# Shaping a nanobody against Alba

The starting design is a nanobody set against a largely helical face of Alba, a DNA/RNA-binding protein from *Nanoarchaeum equitans*. Every structure and binding effect described here is computed, not measured.

Target sequence: MPEVFIGKKPLTNYVMAVVMQFMQGANEVVIKARGRNISRAVDVAERVRKRFLAGQVDVGDIKIDSEEVVDPATGQKRTVSTIEIKLVKK

Starting nanobody, numbered sequentially along its chain: ELQLVESGGGLVQAGGSLTVSCAASGFTSSDDFMHWSRQAPGKERELVATIYPSGSPAYADTVKGRFTISRDNAKNTLYLQMNSLKPEDTAMYYCARDVPARGDAEYWGQGTQVTVSG

The two are predicted to dock like this:
Amino acid sequence: MPEVFIGKKPLTNYVMAVVMQFMQGANEVVIKARGRNISRAVDVAERVRKRFLAGQVDVGDIKIDSEEVVDPATGQKRTVSTIEIKLVKK
Amino acid sequence: ELQLVESGGGLVQAGGSLTVSCAASGFTSSDDFMHWSRQAPGKERELVATIYPSGSPAYADTVKGRFTISRDNAKNTLYLQMNSLKPEDTAMYYCARDVPARGDAEYWGQGTQVTVSG
Repeated sequence: MPEVFIGKKPLTNYVMAVVMQFMQGANEVVIKARGRNISRAVDVAERVRKRFLAGQVDVGDIKIDSEEVVDPATGQKRTVSTIEIKLVKK
Repeated sequence: ELQLVESGGGLVQAGGSLTVSCAASGFTSSDDFMHWSRQAPGKERELVATIYPSGSPAYADTVKGRFTISRDNAKNTLYLQMNSLKPEDTAMYYCARDVPARGDAEYWGQGTQVTVSG
């Protein structure tokens, strides 16, 4: 199942990555993000669903979670939030 | 603010060719993404083509090999060259622009009608 990880690039880079997966025949695409990129993941899902592939895809499952990350220099641990947004072809 | 105005639509015979244009006025950037979408009566709007800031194009399968997206940054104009037109290509054609420098804001034109007969 295709996955798109949201980072710091312009939003439309990630939007087009998702759109191209569906245009190439995918039936589902999972948008994944961590921390401050979570709101950007929602933005990507909404632009795909409402603008680029309007009427063609919808939001399926959404999973929220958290994970520990460790600073390799200091060993300091912190918890970051995560999201997985599944878009499904109608 | 940024405005997009499409032009060049009209009536064309099946098998014919037509170029539609989209002129931008106001703030633009070479880092913008530009797109063509279309909507036929009773159908959902569909993406037709995208041109990335790099100049690389992407196309819907329904138009690959027949349509060409291009841009002229000096004229702030986006083009869609449509060849081998079919009645199924009949739609209102909209240009859109995504502007990273303005928080990834999206802008739409009012559309230009393309009608393919025969």

In CDR1, F33 rests on target T12 and N13, and H35 on target F52. In CDR2, T50 and Y52 cover target M16, while A58 meets target M20. CDR3 supplies polar contacts: D98 and E106 form salt bridges with target R51, and D104 hydrogen-bonds to the backbone of target L11. Each design is made from the best so far, called the parent, and compared with it.

## 1. S56→I and P57→T

What happens when CDR2 takes S56→I and P57→T? The design ranks far lower and is set aside. Neither original residue has a steady target contact, yet the model can no longer place the binder reliably. The contacts do not explain this.

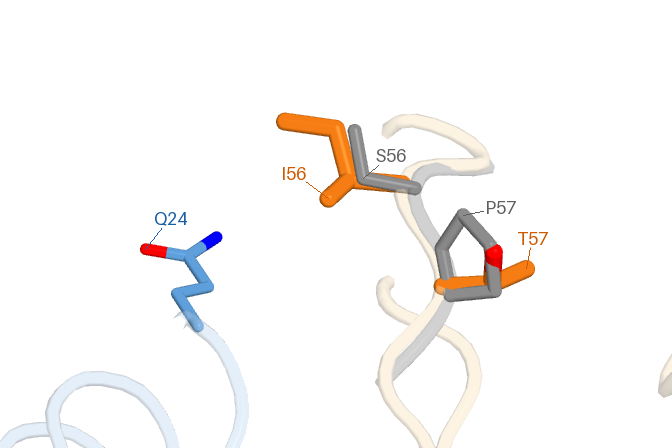
S56→I and P57→T near target Q24, with the old binder laid onto the new pose; old side chains are gray, new ones orange and target residues blue. Here and below, any dashes link polar atoms that lie close in one sampled model; the description keeps to bonds found in a majority of the models.

## 2. A58→G and D98→L

How does A58→G in CDR2 fare alongside D98→L in CDR3? The modelled interface improves, and this design becomes the parent. Position 98 trades its hydrogen bond to target T12 and salt bridge with R51 for packing against T12, M16 and F52. Binder G58 only grazes the target, but the pose shifts, bringing binder T50 onto target M20 and M23, and binder F33 onto target M16. Better nonpolar coverage may explain the gain, though neither edit can claim it alone.

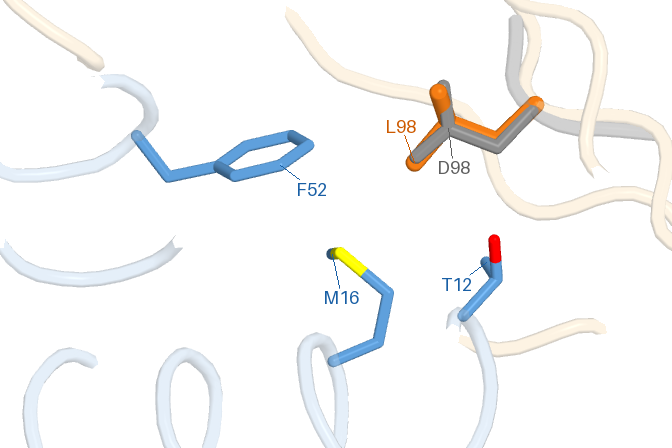
D98→L beside target T12, M16 and F52, with the old binder laid onto the new pose.

## 3. F33→Y and P57→T

Do F33→Y and P57→T make a difference? They are predicted to be neutral, so the parent stays. Tyrosine covers target T12, N13 and M16 as phenylalanine does. Position 57 bonds to target Q24 through its backbone, which threonine can do too.

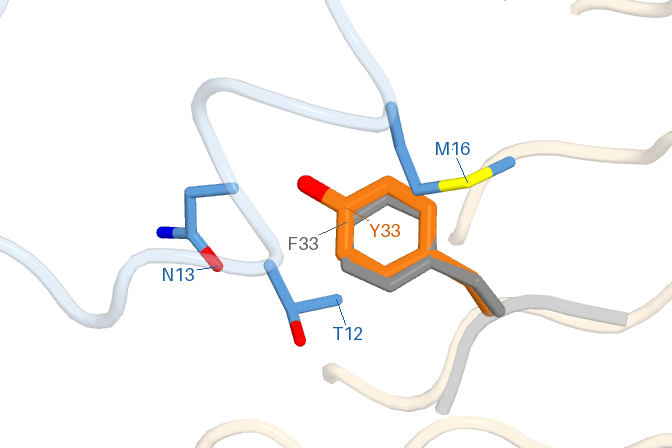
F33→Y beside target T12, N13 and M16.

## 4. S56→F and D104→Y

What about two new aromatic rings, S56→F and D104→Y? The calculation strongly disfavors them, and both are dropped. In the parent, S56 hydrogen-bonds to target Q24, and D104 to target T12 and the L11 backbone. Losing these small polar partners may be why no dependable pose emerges.

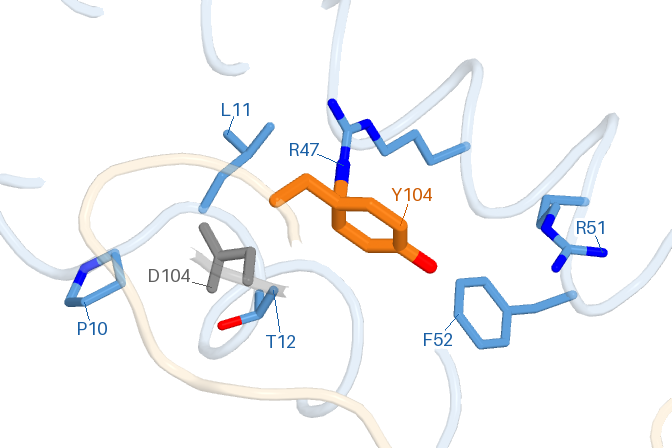
D104→Y with target P10, L11, T12, R47, R51 and F52.

## 5. F33→Q and S56→Q

How do two glutamines, F33→Q and S56→Q, compare? They rank far below the parent, which is kept. The edits remove the ring lying on target T12, N13 and M16 and lengthen the partner of target Q24. The pose becomes uncertain, perhaps because a flexible amide cannot replace a broad, flat surface.

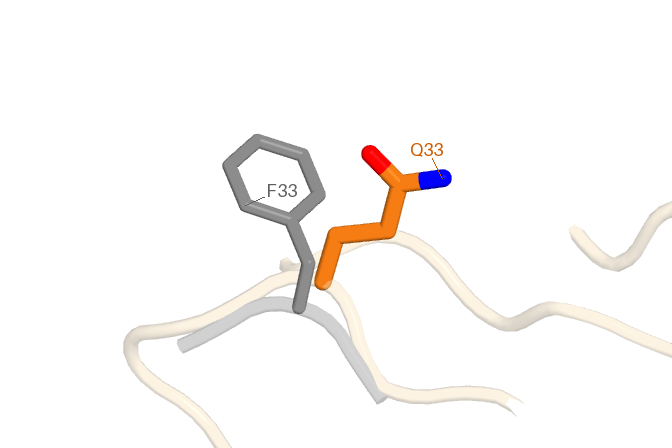
F33→Q, with the old binder laid onto the new pose and no target residue close enough to draw.

## 6. F33→Y and L98→D

What if F33→Y accompanies the reversal L98→D? The modelled interface deteriorates, and the parent stands. Aspartate regains the salt bridge with target R51 and still touches F52, but gives up T12 and M16. Binder Y33 lacks the contact with target N13. Since design 3 tolerates tyrosine, losing leucine's packing seems the likelier cause.

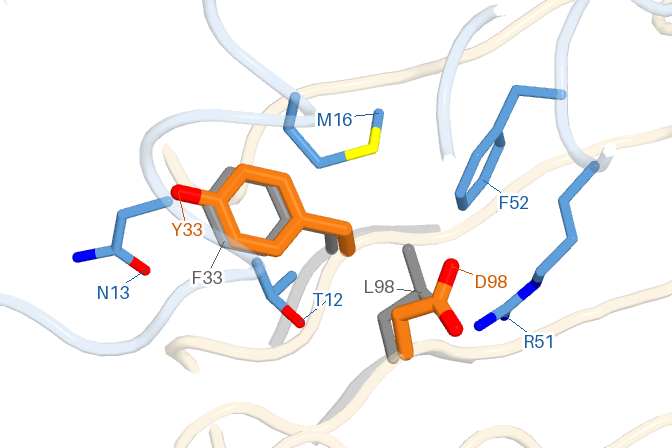
F33→Y and L98→D with target T12, N13, M16, R51 and F52.

## 7. G58→Y and L98→Y

Where do G58→Y and L98→Y lead? By the model, this design is much less likely to bind, and it is discarded. Glycine lies close to target M20, M23 and Q24, while leucine fits against T12, M16 and F52. Rings may crowd either site, but there is no trustworthy pose to tell us which.

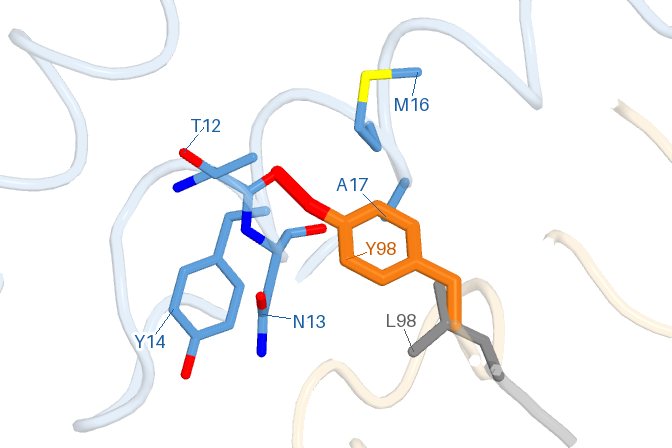
L98→Y near target T12, N13, Y14, M16 and A17, with the old binder laid onto the new pose.

## 8. Y59→W and D104→Y

What comes of pairing Y59→W with D104→Y? The pair is predicted to be strongly deleterious and is not kept. The parent's Y59 shares a backbone hydrogen bond with target M23, and its D104 holds target L11 and T12; the new binder has no clear placement. Both designs containing Y104 fare badly, which casts suspicion on it without isolating it.

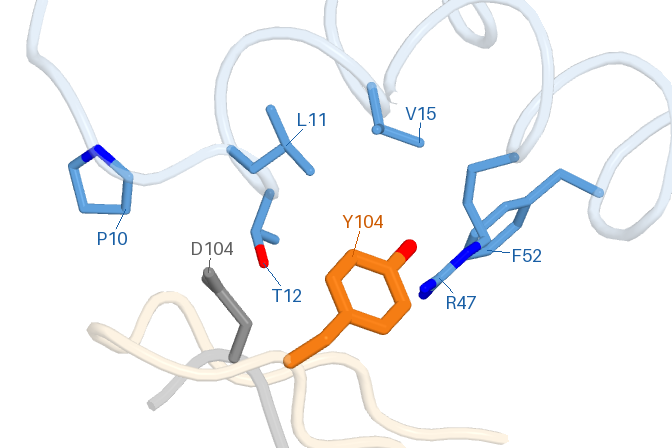
D104→Y with target P10, L11, T12, V15, R47 and F52.

## 9. G58→A and L98→W

How does the interface respond to G58→A and L98→W? The design ranks far lower, leaving the parent in place. No reliable pose remains. Alanine is already accommodated at 58 in the starting design, so the likelier difficulty is tryptophan's bulk where leucine meets target T12, M16 and F52.

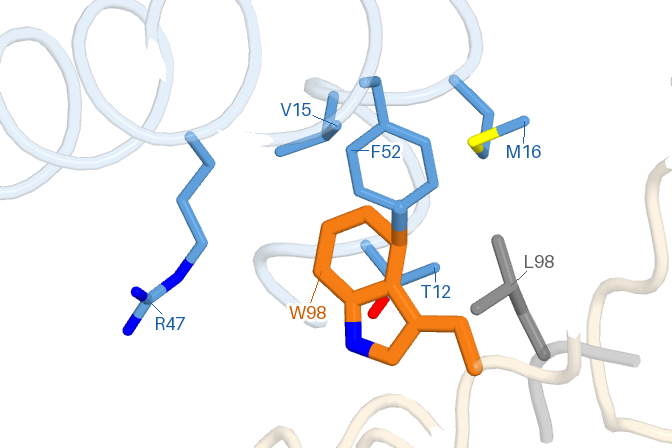
L98→W with target T12, V15, M16, R47 and F52.

## 10. S30→D and S56→I

What should we expect from S30→D in CDR1 with S56→I? The calculation favors this design, making it the new parent. Position 30 has no lasting target contact before or after. Isoleucine gives up serine's hydrogen bond to target Q24 and only brushes M20 and Q24. Meanwhile, binder K64 replaces binder Y59 in bonding to the backbone of target M23. These exchanges offer no clear reason for the gain.

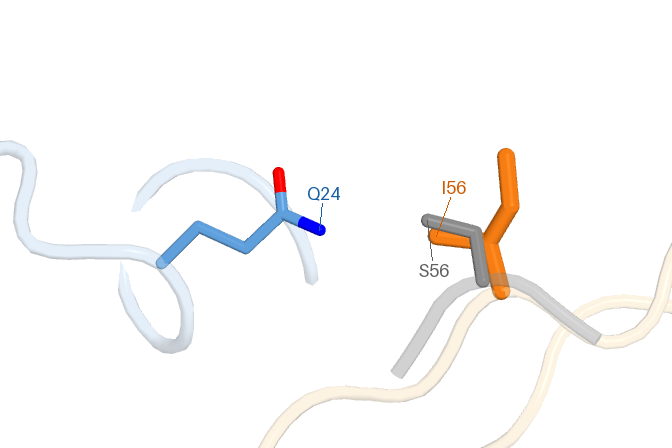
S56→I beside target Q24.

## 11. F33→Q and Y59→E

What follows when F33→Q and Y59→E replace two rings? The design is heavily disfavored, and the parent remains. Binder F33 covers target T12, N13 and M16, whereas binder Y59 hardly reaches target M23. As in design 5, Q33 comes with an unresolved pose, suggesting that the ring at 33 matters.

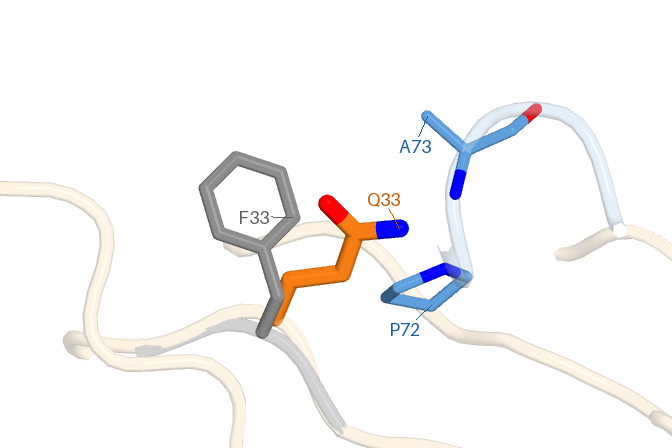
F33→Q near target P72 and A73, with the old binder laid onto the new pose.

## 12. G58→A and L98→D

What if G58→A and L98→D undo design 2? The ranking is about level, so the parent is retained. Alanine packs against target M20 and M23 as binder T50 leaves them. Aspartate pairs with target R51, while binder H35 takes over target M16 and F52. Such compensation may explain the tie, and the value of a pair of edits appears to depend on the surrounding sequence.

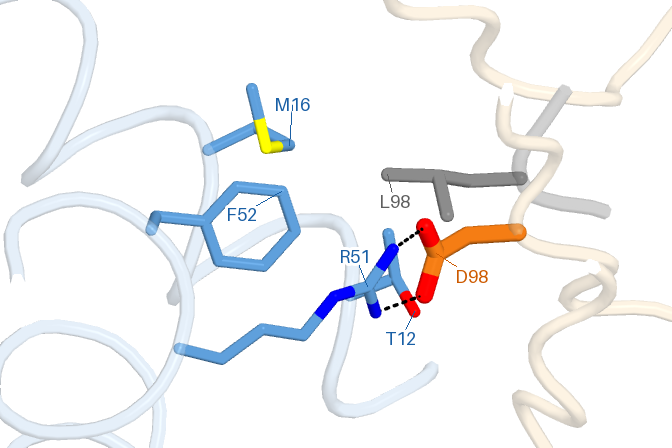
L98→D with target T12, M16, R51 and F52.

## 13. G58→M and E106→Q

How do G58→M and the CDR3 edit E106→Q fare? Binding becomes far less likely, by the model, and neither is kept. Glutamine removes the charge that pairs with target R51, while methionine adds bulk beside target M20 and M23. Either could account for the lack of a settled pose.

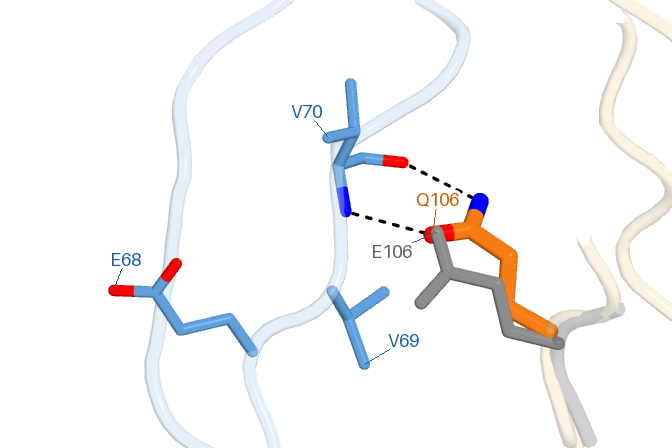
E106→Q near target E68, V69 and V70, with the old binder laid onto the new pose.

## 14. F33→Y and Y52→D

What does F33→Y do in company with Y52→D? The pair is predicted to be slightly beneficial and is carried forward. Binder Y33 keeps the contacts with target T12, N13 and M16. Binder D52 merely skims target M20, where tyrosine covered both M16 and M20. Elsewhere, binder P100 reaches target N13, and binder Y59 takes back the bond to target M23 from binder K64. The small gain may come from these adjustments.

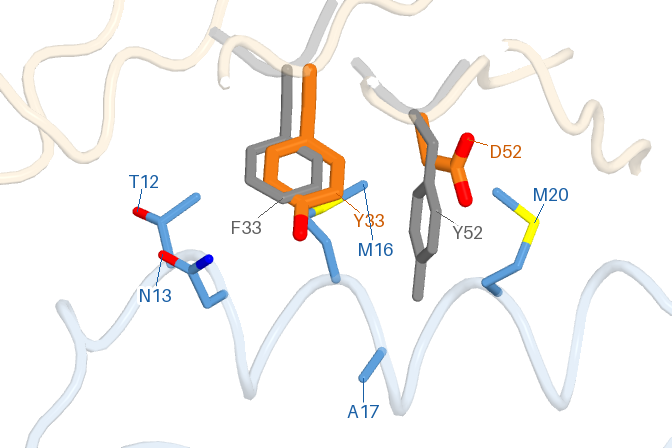
F33→Y and Y52→D with target T12, N13, M16, A17 and M20.

## 15. P57→Y and G58→Q

What is the effect of enlarging two neighbors through P57→Y and G58→Q? The design ranks lower, so the parent holds. Glutamine packs against target M20, M23 and Q24, but the backbone bonds from binder 57 and 59 to target Q24 and M23 disappear. So does the salt bridge between binder D61 and target K89. The added packing apparently fails to repay these losses.

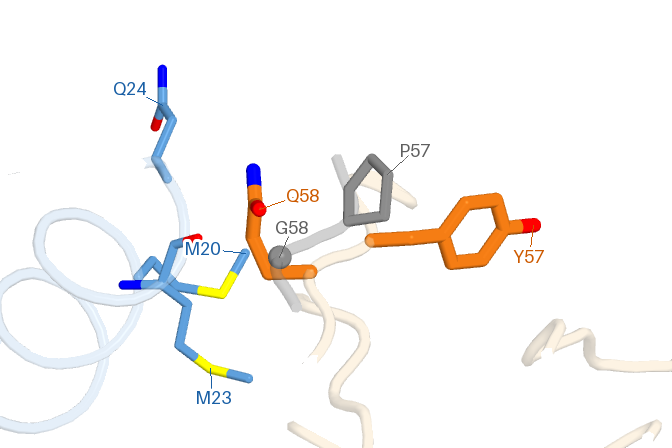
G58→Q and P57→Y beside target M20, M23 and Q24.

## 16. D52→F and G58→A

Does the ranking move with D52→F and G58→A? It stays about the same, and the parent is unchanged. The new phenylalanine covers target M16 and M20, and alanine meets M20 and M23. However, binder T50 loses its packing and binder P57 its bond to target Q24, so gains and losses plausibly cancel.

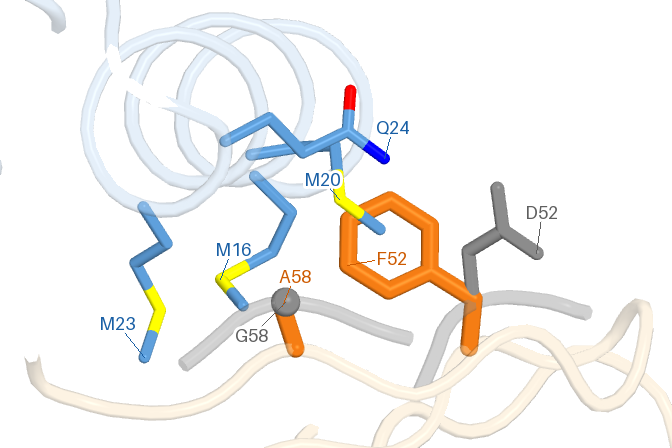
G58→A and D52→F with target M16, M20, M23 and Q24.

## 17. I56→S and L98→D

What happens when I56→S and L98→D restore two starting residues? The edits are predicted to be neutral and are not adopted. Serine recovers its hydrogen bond to target Q24, and aspartate its salt bridge with R51. Binder H35 covers target M16 and F52, and binder L47 also meets target F52, perhaps making up for leucine's lost packing.

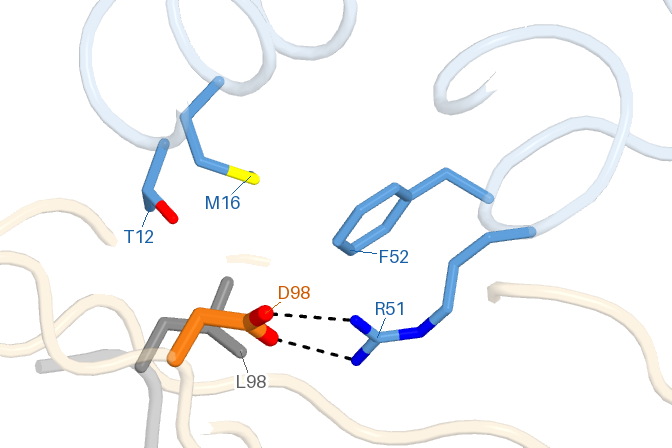
L98→D with target T12, M16, R51 and F52.

## What Alba wants from a binder

Design 14 is the overall best, ranking far above the start with a confidently predicted interface. It carries S30→D, F33→Y, Y52→D, S56→I, A58→G and D98→L.

Final sequence: ELQLVESGGGLVQAGGSLTVSCAASGFTSDDDYMHWSRQAPGKERELVATIDPSGIPGYADTVKGRFTISRDNAKNTLYLQMNSLKPEDTAMYYCARLVPARGDAEYWGQGTQVTVSG

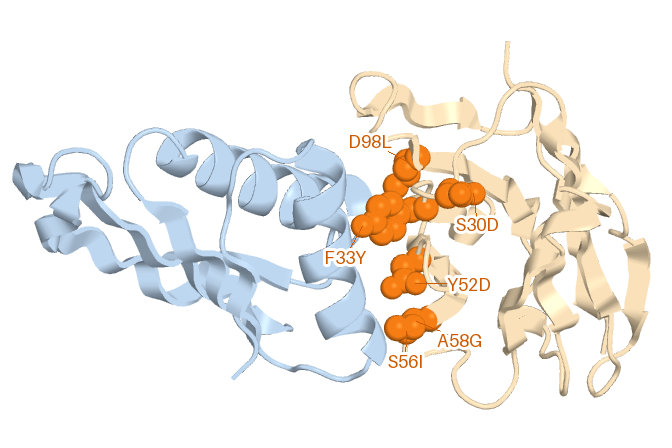
The final complex, with the target pale blue, the binder pale orange and side chains that differ from the start as orange spheres.

The predictions favor a binder that covers the nonpolar surface around target T12, M16 and F52. An aromatic ring at binder 33, either phenylalanine or tyrosine, suits this patch, as does leucine at 98. Aspartate at 98 can tie in some combinations, whereas designs with tyrosine or tryptophan there, or glutamine at 33, rank far lower.

Along target M20, M23 and Q24, the calculation favors a close approach by CDR2: packing from T50, backbone hydrogen bonds from 57 and 59, and glycine or alanine at 58. Every design with a larger residue at 58 is disfavored. Binder 52 accepts aromatic or acidic side chains, and 56 can be serine or isoleucine.

Acidic residues complete the predicted interface. Binder D104 hydrogen-bonds to target L11 and T12 at the start of a helix, where a carboxylate is often welcome, while binder E106 and D61 pair with target R51 and K89, respectively. The predictions favor keeping D104 and E106 over tyrosine and glutamine at those positions. Because every design changes two residues, these preferences remain inferences from paired edits.